The target was a secreted protein from Actinomycetes, possibly a single domain of it.

Target sequence: MRKTLAAAATLGLATLGVLVPASGAQASAACDNAWHSAASGYFYAYDYDNCSGQLGRDADNDAHWADSSGAFQGGDNDDAQSLLHKGTSGMAVKVYQHANYGGGHACLAKSEYYMSDLSGHKFSNGAWVNASISSHKWVWHADCGKFLDS

The binder was a nanobody of 126 residues, with this starting sequence: QVQLVESGGGLVQAGDSLRLSCAASGRTDSTYYMGWFRQALGKEREFVAVIRLSGDSTYYTDSVKGRFTISRDNAKNTVYLQMNSLKPEDTAVYYCARSSTSGPGLIADADAYDYWGQGTQVTVSS

Modelled complex:
Amino acid sequence: MRKTLAAAATLGLATLGVLVPASGAQASAACDNAWHSAASGYFYAYDYDNCSGQLGRDADNDAHWADSSGAFQGGDNDDAQSLLHKGTSGMAVKVYQHANYGGGHACLAKSEYYMSDLSGHKFSNGAWVNASISSHKWVWHADCGKFLDS
Amino acid sequence: QVQLVESGGGLVQAGDSLRLSCAASGRTDSTYYMGWFRQALGKEREFVAVIRLSGDSTYYTDSVKGRFTISRDNAKNTVYLQMNSLKPEDTAVYYCARSSTSGPGLIADADAYDYWGQGTQVTVSS
């Protein structure tokens, strides 16, 4: 488990050893807090790193982050710099470079919890993910060609 | 108001098939999901399968994928669960459920379903 979203409700008060994960994932105290507060069943995207500046949340698919419908609209398109997955279905969220599920793609698995910083990550076609997402779809893991993993 | 009535449960042997039916009274909207949860004795209710009534997209929990098929008859407001290659671990009370809030992120969350049937027992003996 890369990001340990352990319930910090410690009754012992003996030690508050918060481990900063070193392998495969970029832990973020702000994203940890956002994840604990997030509504179950939802995918979130944020304007800034570390789950800051919420653009929207969605339990459904959105083919057009730029249009006037759906959970992501207008300026949300090509803005996301961090993501959060609190879905309950076991599905991944596949994000796409272009509207209508087009262009490069990459999946956020629930077991990743969040991506605190999309900088340095690439879609399946080699394009940069950061501030470039235009649509998303919930898919089973078998339908993912590439995963976002730290 | 919506009512959901299940039928088709019973006692079968491992490897057998059963077909469950869920008849809905009231409006079935293209934005609704309808499907099946199950609860084995001493366990939490768990998601099995759901169909989106717009476009007929289907979703299955991993343990039933390839063995169970959900389908619908829109003319009769009925959703079916065809259960093939049944195993003893499929033994449970099966509940039909409907959600007026749609979305794949919520399909396994029982709290997202606002209407429930009474349940039908499926028992699979080895």

The target's site consisted mostly of loops, bearing Ser40, Gly41, Ala59 to Asn61, Gly87 to Ser89, Met91 and Trp140, while strands supplied Tyr42 and Trp138. Numbering runs sequentially along each chain and follows no antibody scheme.

All structures and effects on binding here are a computer model's plausible guesses, not measurements. Each mutant was made from and compared with the reference, the best design so far.

## Mutant 1: S57F+S100K+D109N+D111G

One edit lay in the binder's CDR2 loop and three in CDR3. The starting design could not be placed reliably on the target, so the old contacts were unknown. With these edits applied, predicted binding went down. No dependable structure emerged to explain why.

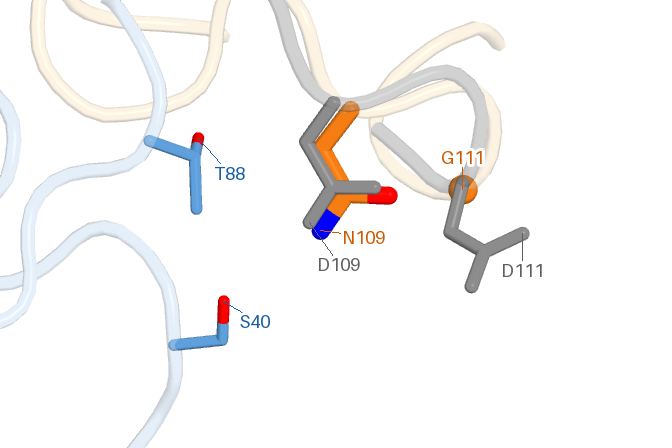
D109N and D111G near target Ser40 and Thr88, with old side chains gray, new ones orange and target residues blue. Each close-up shows one of several predicted models, with close polar atoms joined by dashes; the discussion ignores those that don't recur across predictions.

## Mutant 2: I107F

Ile107 in CDR3, with no known partners, became aromatic. Modelled recognition of the target was about equal to that of the reference. Placement remained uncertain, and the edit was set aside.

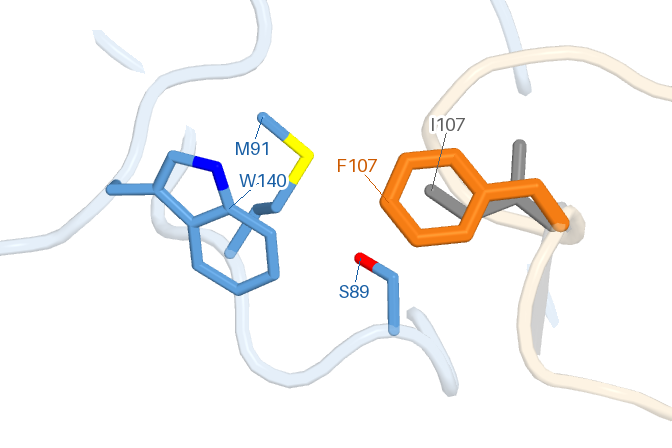
I107F with target Ser89, Met91 and Trp140.

## Mutant 3: Y59H+S102T+A108S+D109N

These edits changed Tyr59 in CDR2 and three CDR3 residues, all without assignable contacts. Here they lowered predicted binding. The complex was still too uncertain to suggest a cause.

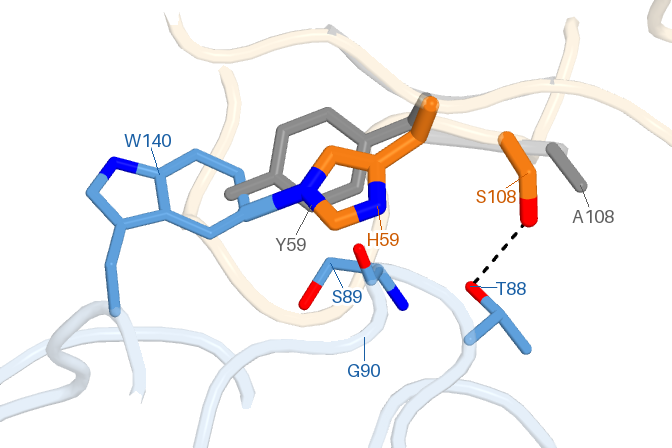
Y59H and A108S near target Thr88, Ser89 and Trp140, with the old binder laid onto the new pose.

## Mutant 4: P104I+I107F

Neither Pro104 nor Ile107 in CDR3 had known contacts. Replacing both strengthened computed binding, and this mutant became the reference.

The binder now docked in a defined way. Its Ile104 made backbone hydrogen bonds to target Ala59 and Ser89 and rested against Asp60, Met91 and Trp138, while its Phe107 lay on target Ser89 and Met91. Since I107F alone had changed little, P104I appeared necessary for the gain. Proline lacks a backbone NH and restricts loop shape, so isoleucine may have freed the backbone to pair with the target while adding hydrophobic surface.

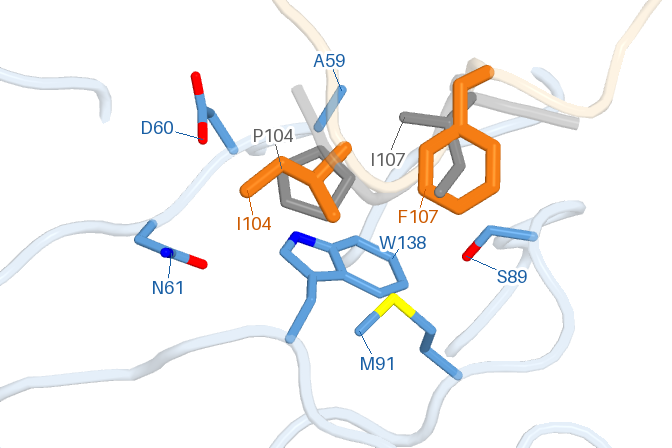
P104I+I107F with target Ala59, Asp60, Ser89, Met91 and Trp138.

## Mutant 5: A108P

Binder Ala108 had only grazed target Thr88 and Ser89. With proline there, predicted affinity fell relative to the reference. Docking became uncertain, perhaps because this version of CDR3 could not accommodate a stiffer backbone.

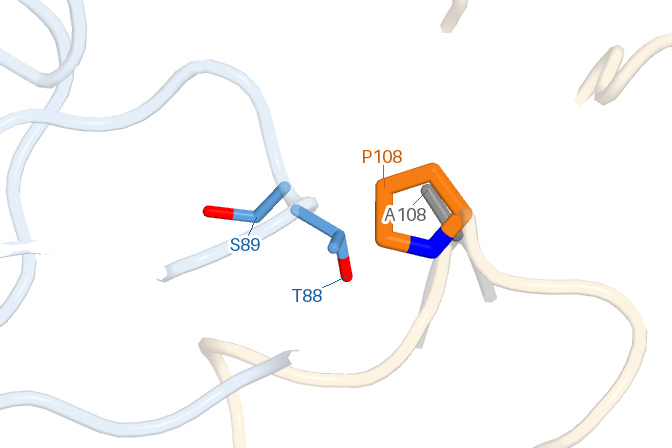
A108P with target Thr88 and Ser89.

## Mutant 6: F107L

Binder Phe107 had rested on target Ser89 and Met91. F107L was expected to lower affinity. The defined placement was lost, suggesting that the flat ring supported this arrangement better than a smaller, branched side chain.

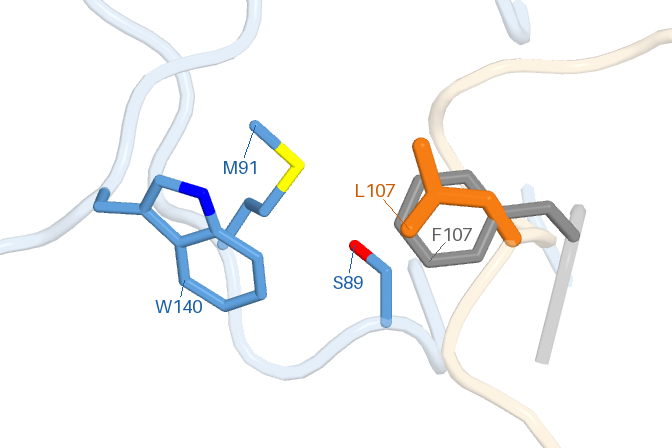
F107L with target Ser89, Met91 and Trp140.

## Mutant 7: A108P+A112K

In CDR3, Ala108 had brushed target Thr88 and Ser89, while Ala112 had no consistent partner. With both edits applied, predicted binding went down sharply. No reliable complex remained, so contacts could not explain the drop.

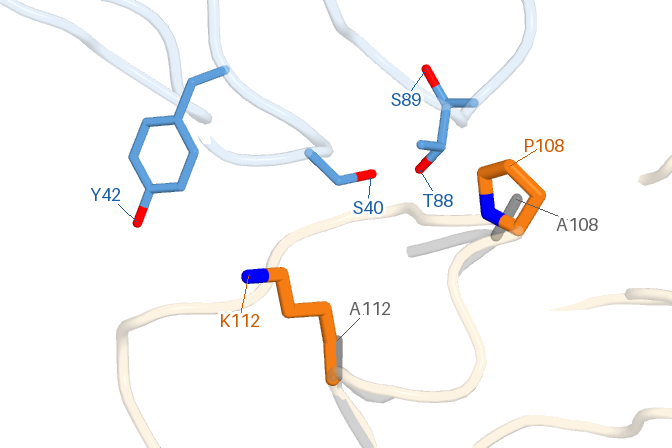
A108P+A112K laid onto the earlier design's pose, near target Ser40, Tyr42, Thr88 and Ser89.

## Mutant 8: G55D+L106G+A110V+A112K

Of the old binder residues, only Leu106 had steadily touched the target, at Gly41 and Ala59. Modelled recognition improved over the reference, and all four edits were carried forward.

Binder Lys112 hydrogen-bonded to the backbone of target Ser40, and Gly106 just skimmed target Gly41 and Thr88. Binder Gly105 traded a hydrogen bond to target Thr88 for backbone pairing with Ser89. The new Asp55 and Val110 found no steady partners. Lysine's reach or glycine's flexibility may have helped, but no edit was isolated.

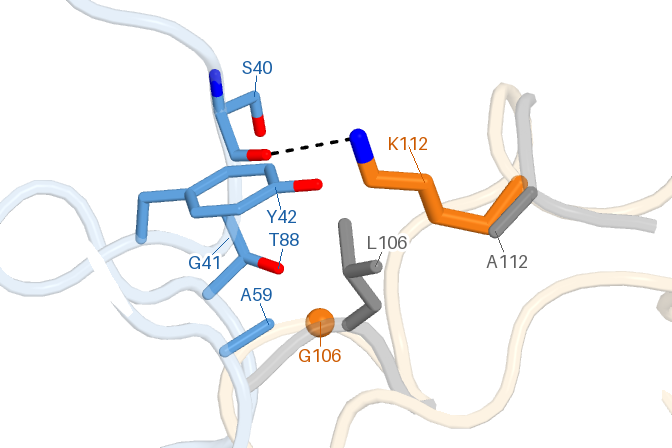
L106G and A112K with target Ser40, Gly41, Ala59 and Thr88.

## Mutant 9: G106F

Binder Gly106 had made only light contact with target Gly41 and Thr88. Here G106F kept predicted binding roughly steady, and glycine stayed. The ring settled on target Gly41 and Ala59, and nearby binder backbone gained hydrogen bonds, but binder Asp109 and Lys112 lost theirs to target Ser40. Gains and losses plausibly cancelled.

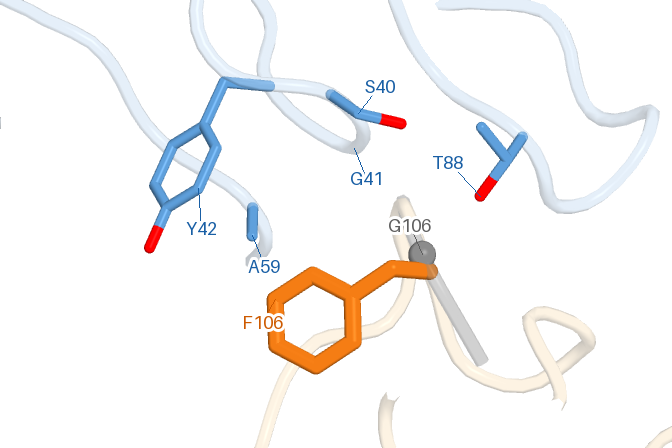
G106F with target Ser40, Gly41, Ala59 and Thr88.

## Mutant 10: D109S

Binder Asp109 had hydrogen-bonded to target Ser40. Changing it to serine left computed binding essentially as it was, and the reference stood. Serine bonded to target Thr88 instead, suggesting that a small polar group could serve without the charge.

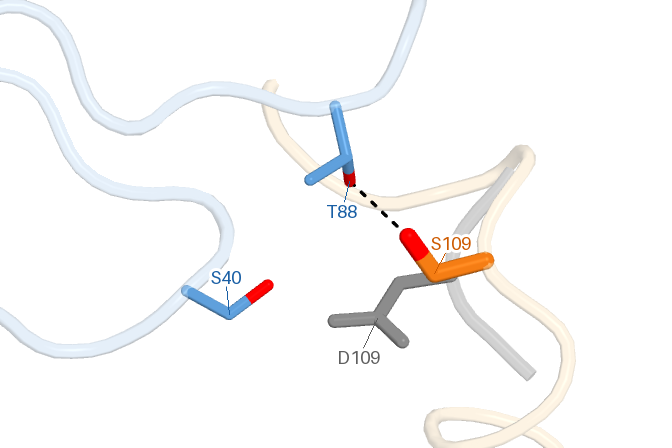
D109S with target Ser40 and Thr88.

## Mutant 11: G105K+D109G

Binder Gly105 had paired with the backbone of target Ala59, Thr88 and Ser89, and binder Asp109 had bonded to target Ser40. For this mutant, predicted affinity fell steeply. It had no trustworthy placement. Lysine probably crowded the spot where the backbones met, although D109G may also have contributed.

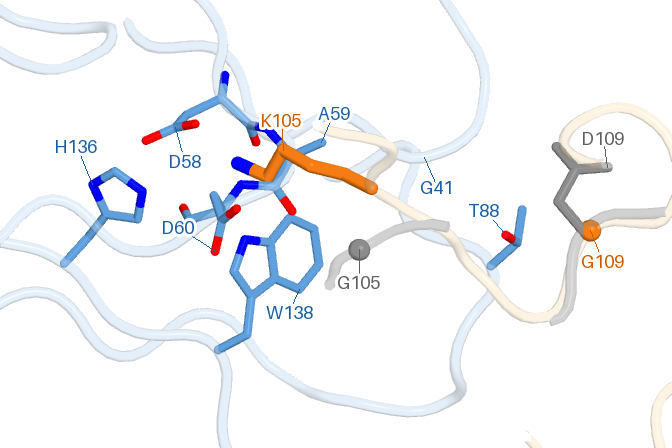
G105K+D109G laid onto the earlier design's pose, near target Ala59, Asp60, Thr88 and Trp138.

## Mutant 12: T101W

Thr101 in CDR3 had made no lasting target contact. T101W was expected to raise affinity greatly, and it entered the reference.

The tryptophan lay against target Tyr42 and Ala59, while binder Gly105, Gly106 and Phe107 gained backbone hydrogen bonds to target Ser89. The large indole likely reached surface that threonine could not, steadying the rest of the loop.

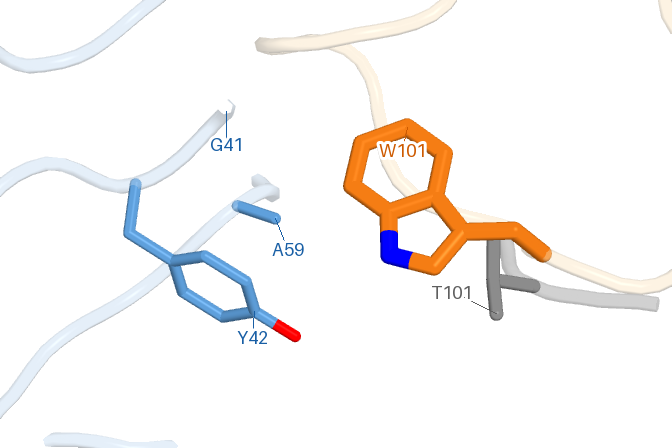
T101W with target Gly41, Tyr42 and Ala59.

## Mutant 13: K112N

Binder Lys112 had hydrogen-bonded to the backbone of target Ser40. When K112N was applied, predicted binding went down. Asparagine held no steady contact, probably being too short to bridge the gap, and no new contact compensated.

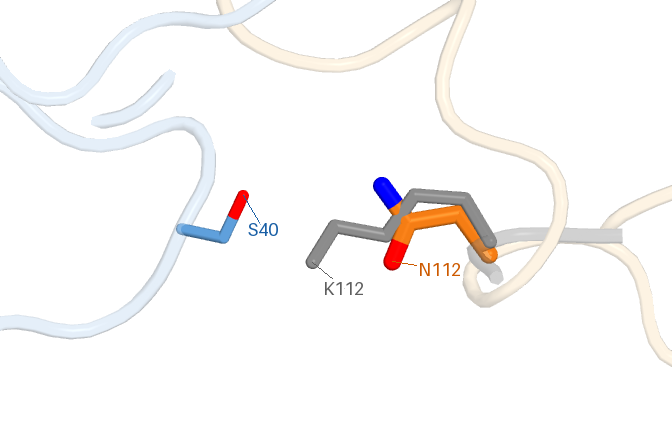
K112N with target Ser40.

## Mutant 14: Y59R+S102E

Binder Tyr59 had leaned on target Trp140, and binder Ser102 had grazed target Asp60. Modelled recognition was poorer than in the reference.

The arginine still met Trp140, but the glutamate had no stable partner, and binder Phe107 lost contact with target Met91. Repulsion from Asp60 or loss of the tyrosine ring could have been responsible.

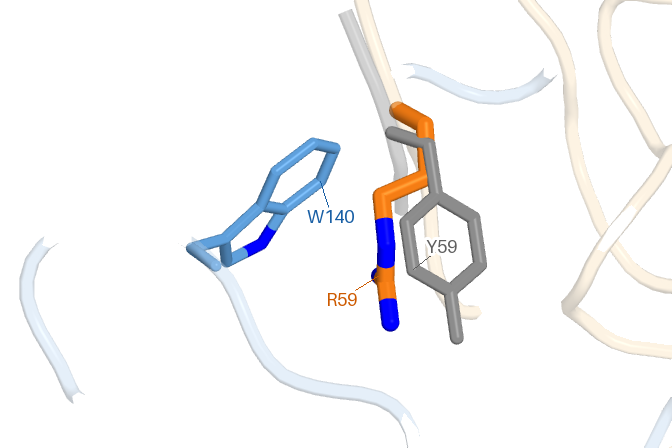
Y59R with target Trp140.

## Mutant 15: G103M

Binder Gly103 had lightly touched target Ala59 and Asp60. Here G103M lowered predicted binding severely.

Methionine merely brushed Ala59. Binder Ser102 and Asp109 gained hydrogen bonds, but Trp101 came away from target Ala59, and binder Gly105 and Gly106 lost bonds to target Ser89. Glycine may have allowed a turn that seated the tryptophan.

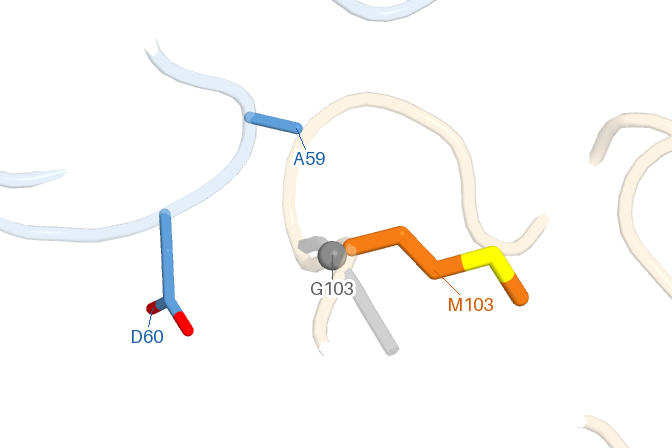
G103M with target Ala59 and Asp60.

## Mutant 16: A108P

Binder Ala108 still only skimmed target Thr88 and Ser89. A108P strengthened computed binding and was kept.

Proline nestled against both residues. Binder Tyr59 reached target Met91 and binder Asp109 bonded to target Thr88, although Ile104 left target Met91 and the binder's Gly105 and Gly106 lost bonds to target Ser89. The same edit had hurt in mutant 5, so the intervening edits had presumably shaped a loop that suited proline.

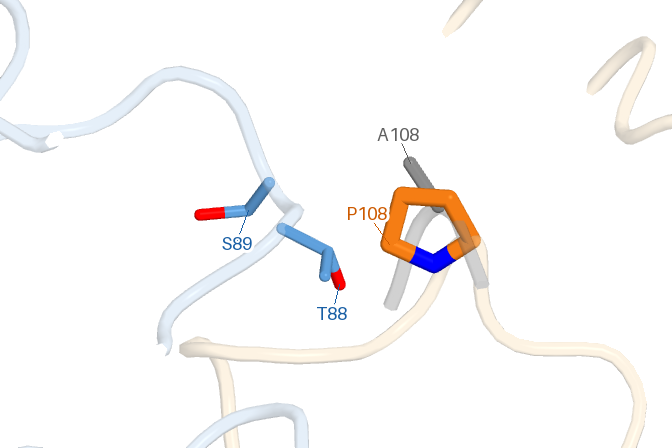
A108P with target Thr88 and Ser89.

## What the predictions favored

Mutant 16 was the best design overall, with a confidently modelled interface and predicted binding far above the start. It carried G55D+T101W+P104I+L106G+I107F+A108P+A110V+A112K.

Final sequence: QVQLVESGGGLVQAGDSLRLSCAASGRTDSTYYMGWFRQALGKEREFVAVIRLSDDSTYYTDSVKGRFTISRDNAKNTVYLQMNSLKPEDTAVYYCARSSWSGIGGFPDVDKYDYWGQGTQVTVSS

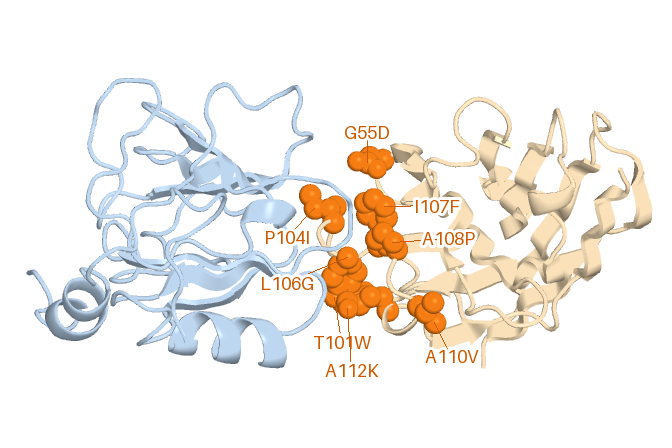
The final complex, with the target pale blue, the binder pale orange and side chains that differ from the start as orange spheres.

The predictions favored a CDR3 whose backbone, at Ile104 and Gly105, paired with target Ala59, Thr88 and Ser89. Around this core they preferred tryptophan at 101 against target Tyr42, isoleucine at 104 against target Trp138, and phenylalanine at 107 against target Ser89. Proline at 108 helped only in the remodelled loop.

The favored polar contacts came from a long lysine at 112 reaching target Ser40 and a small hydrogen-bonding residue at 109. Position 106 accepted glycine or phenylalanine. In CDR2, Tyr59 covered target Met91 and Trp140, and the never-edited Arg52 formed a salt bridge with target Asp60.

The predictions argued against bulk at binder position 103, leucine at 107 and shortening Lys112 to asparagine. Less certainly, because those edits came in pairs, they also disfavored a large side chain at 105 and an acidic one near target Asp60.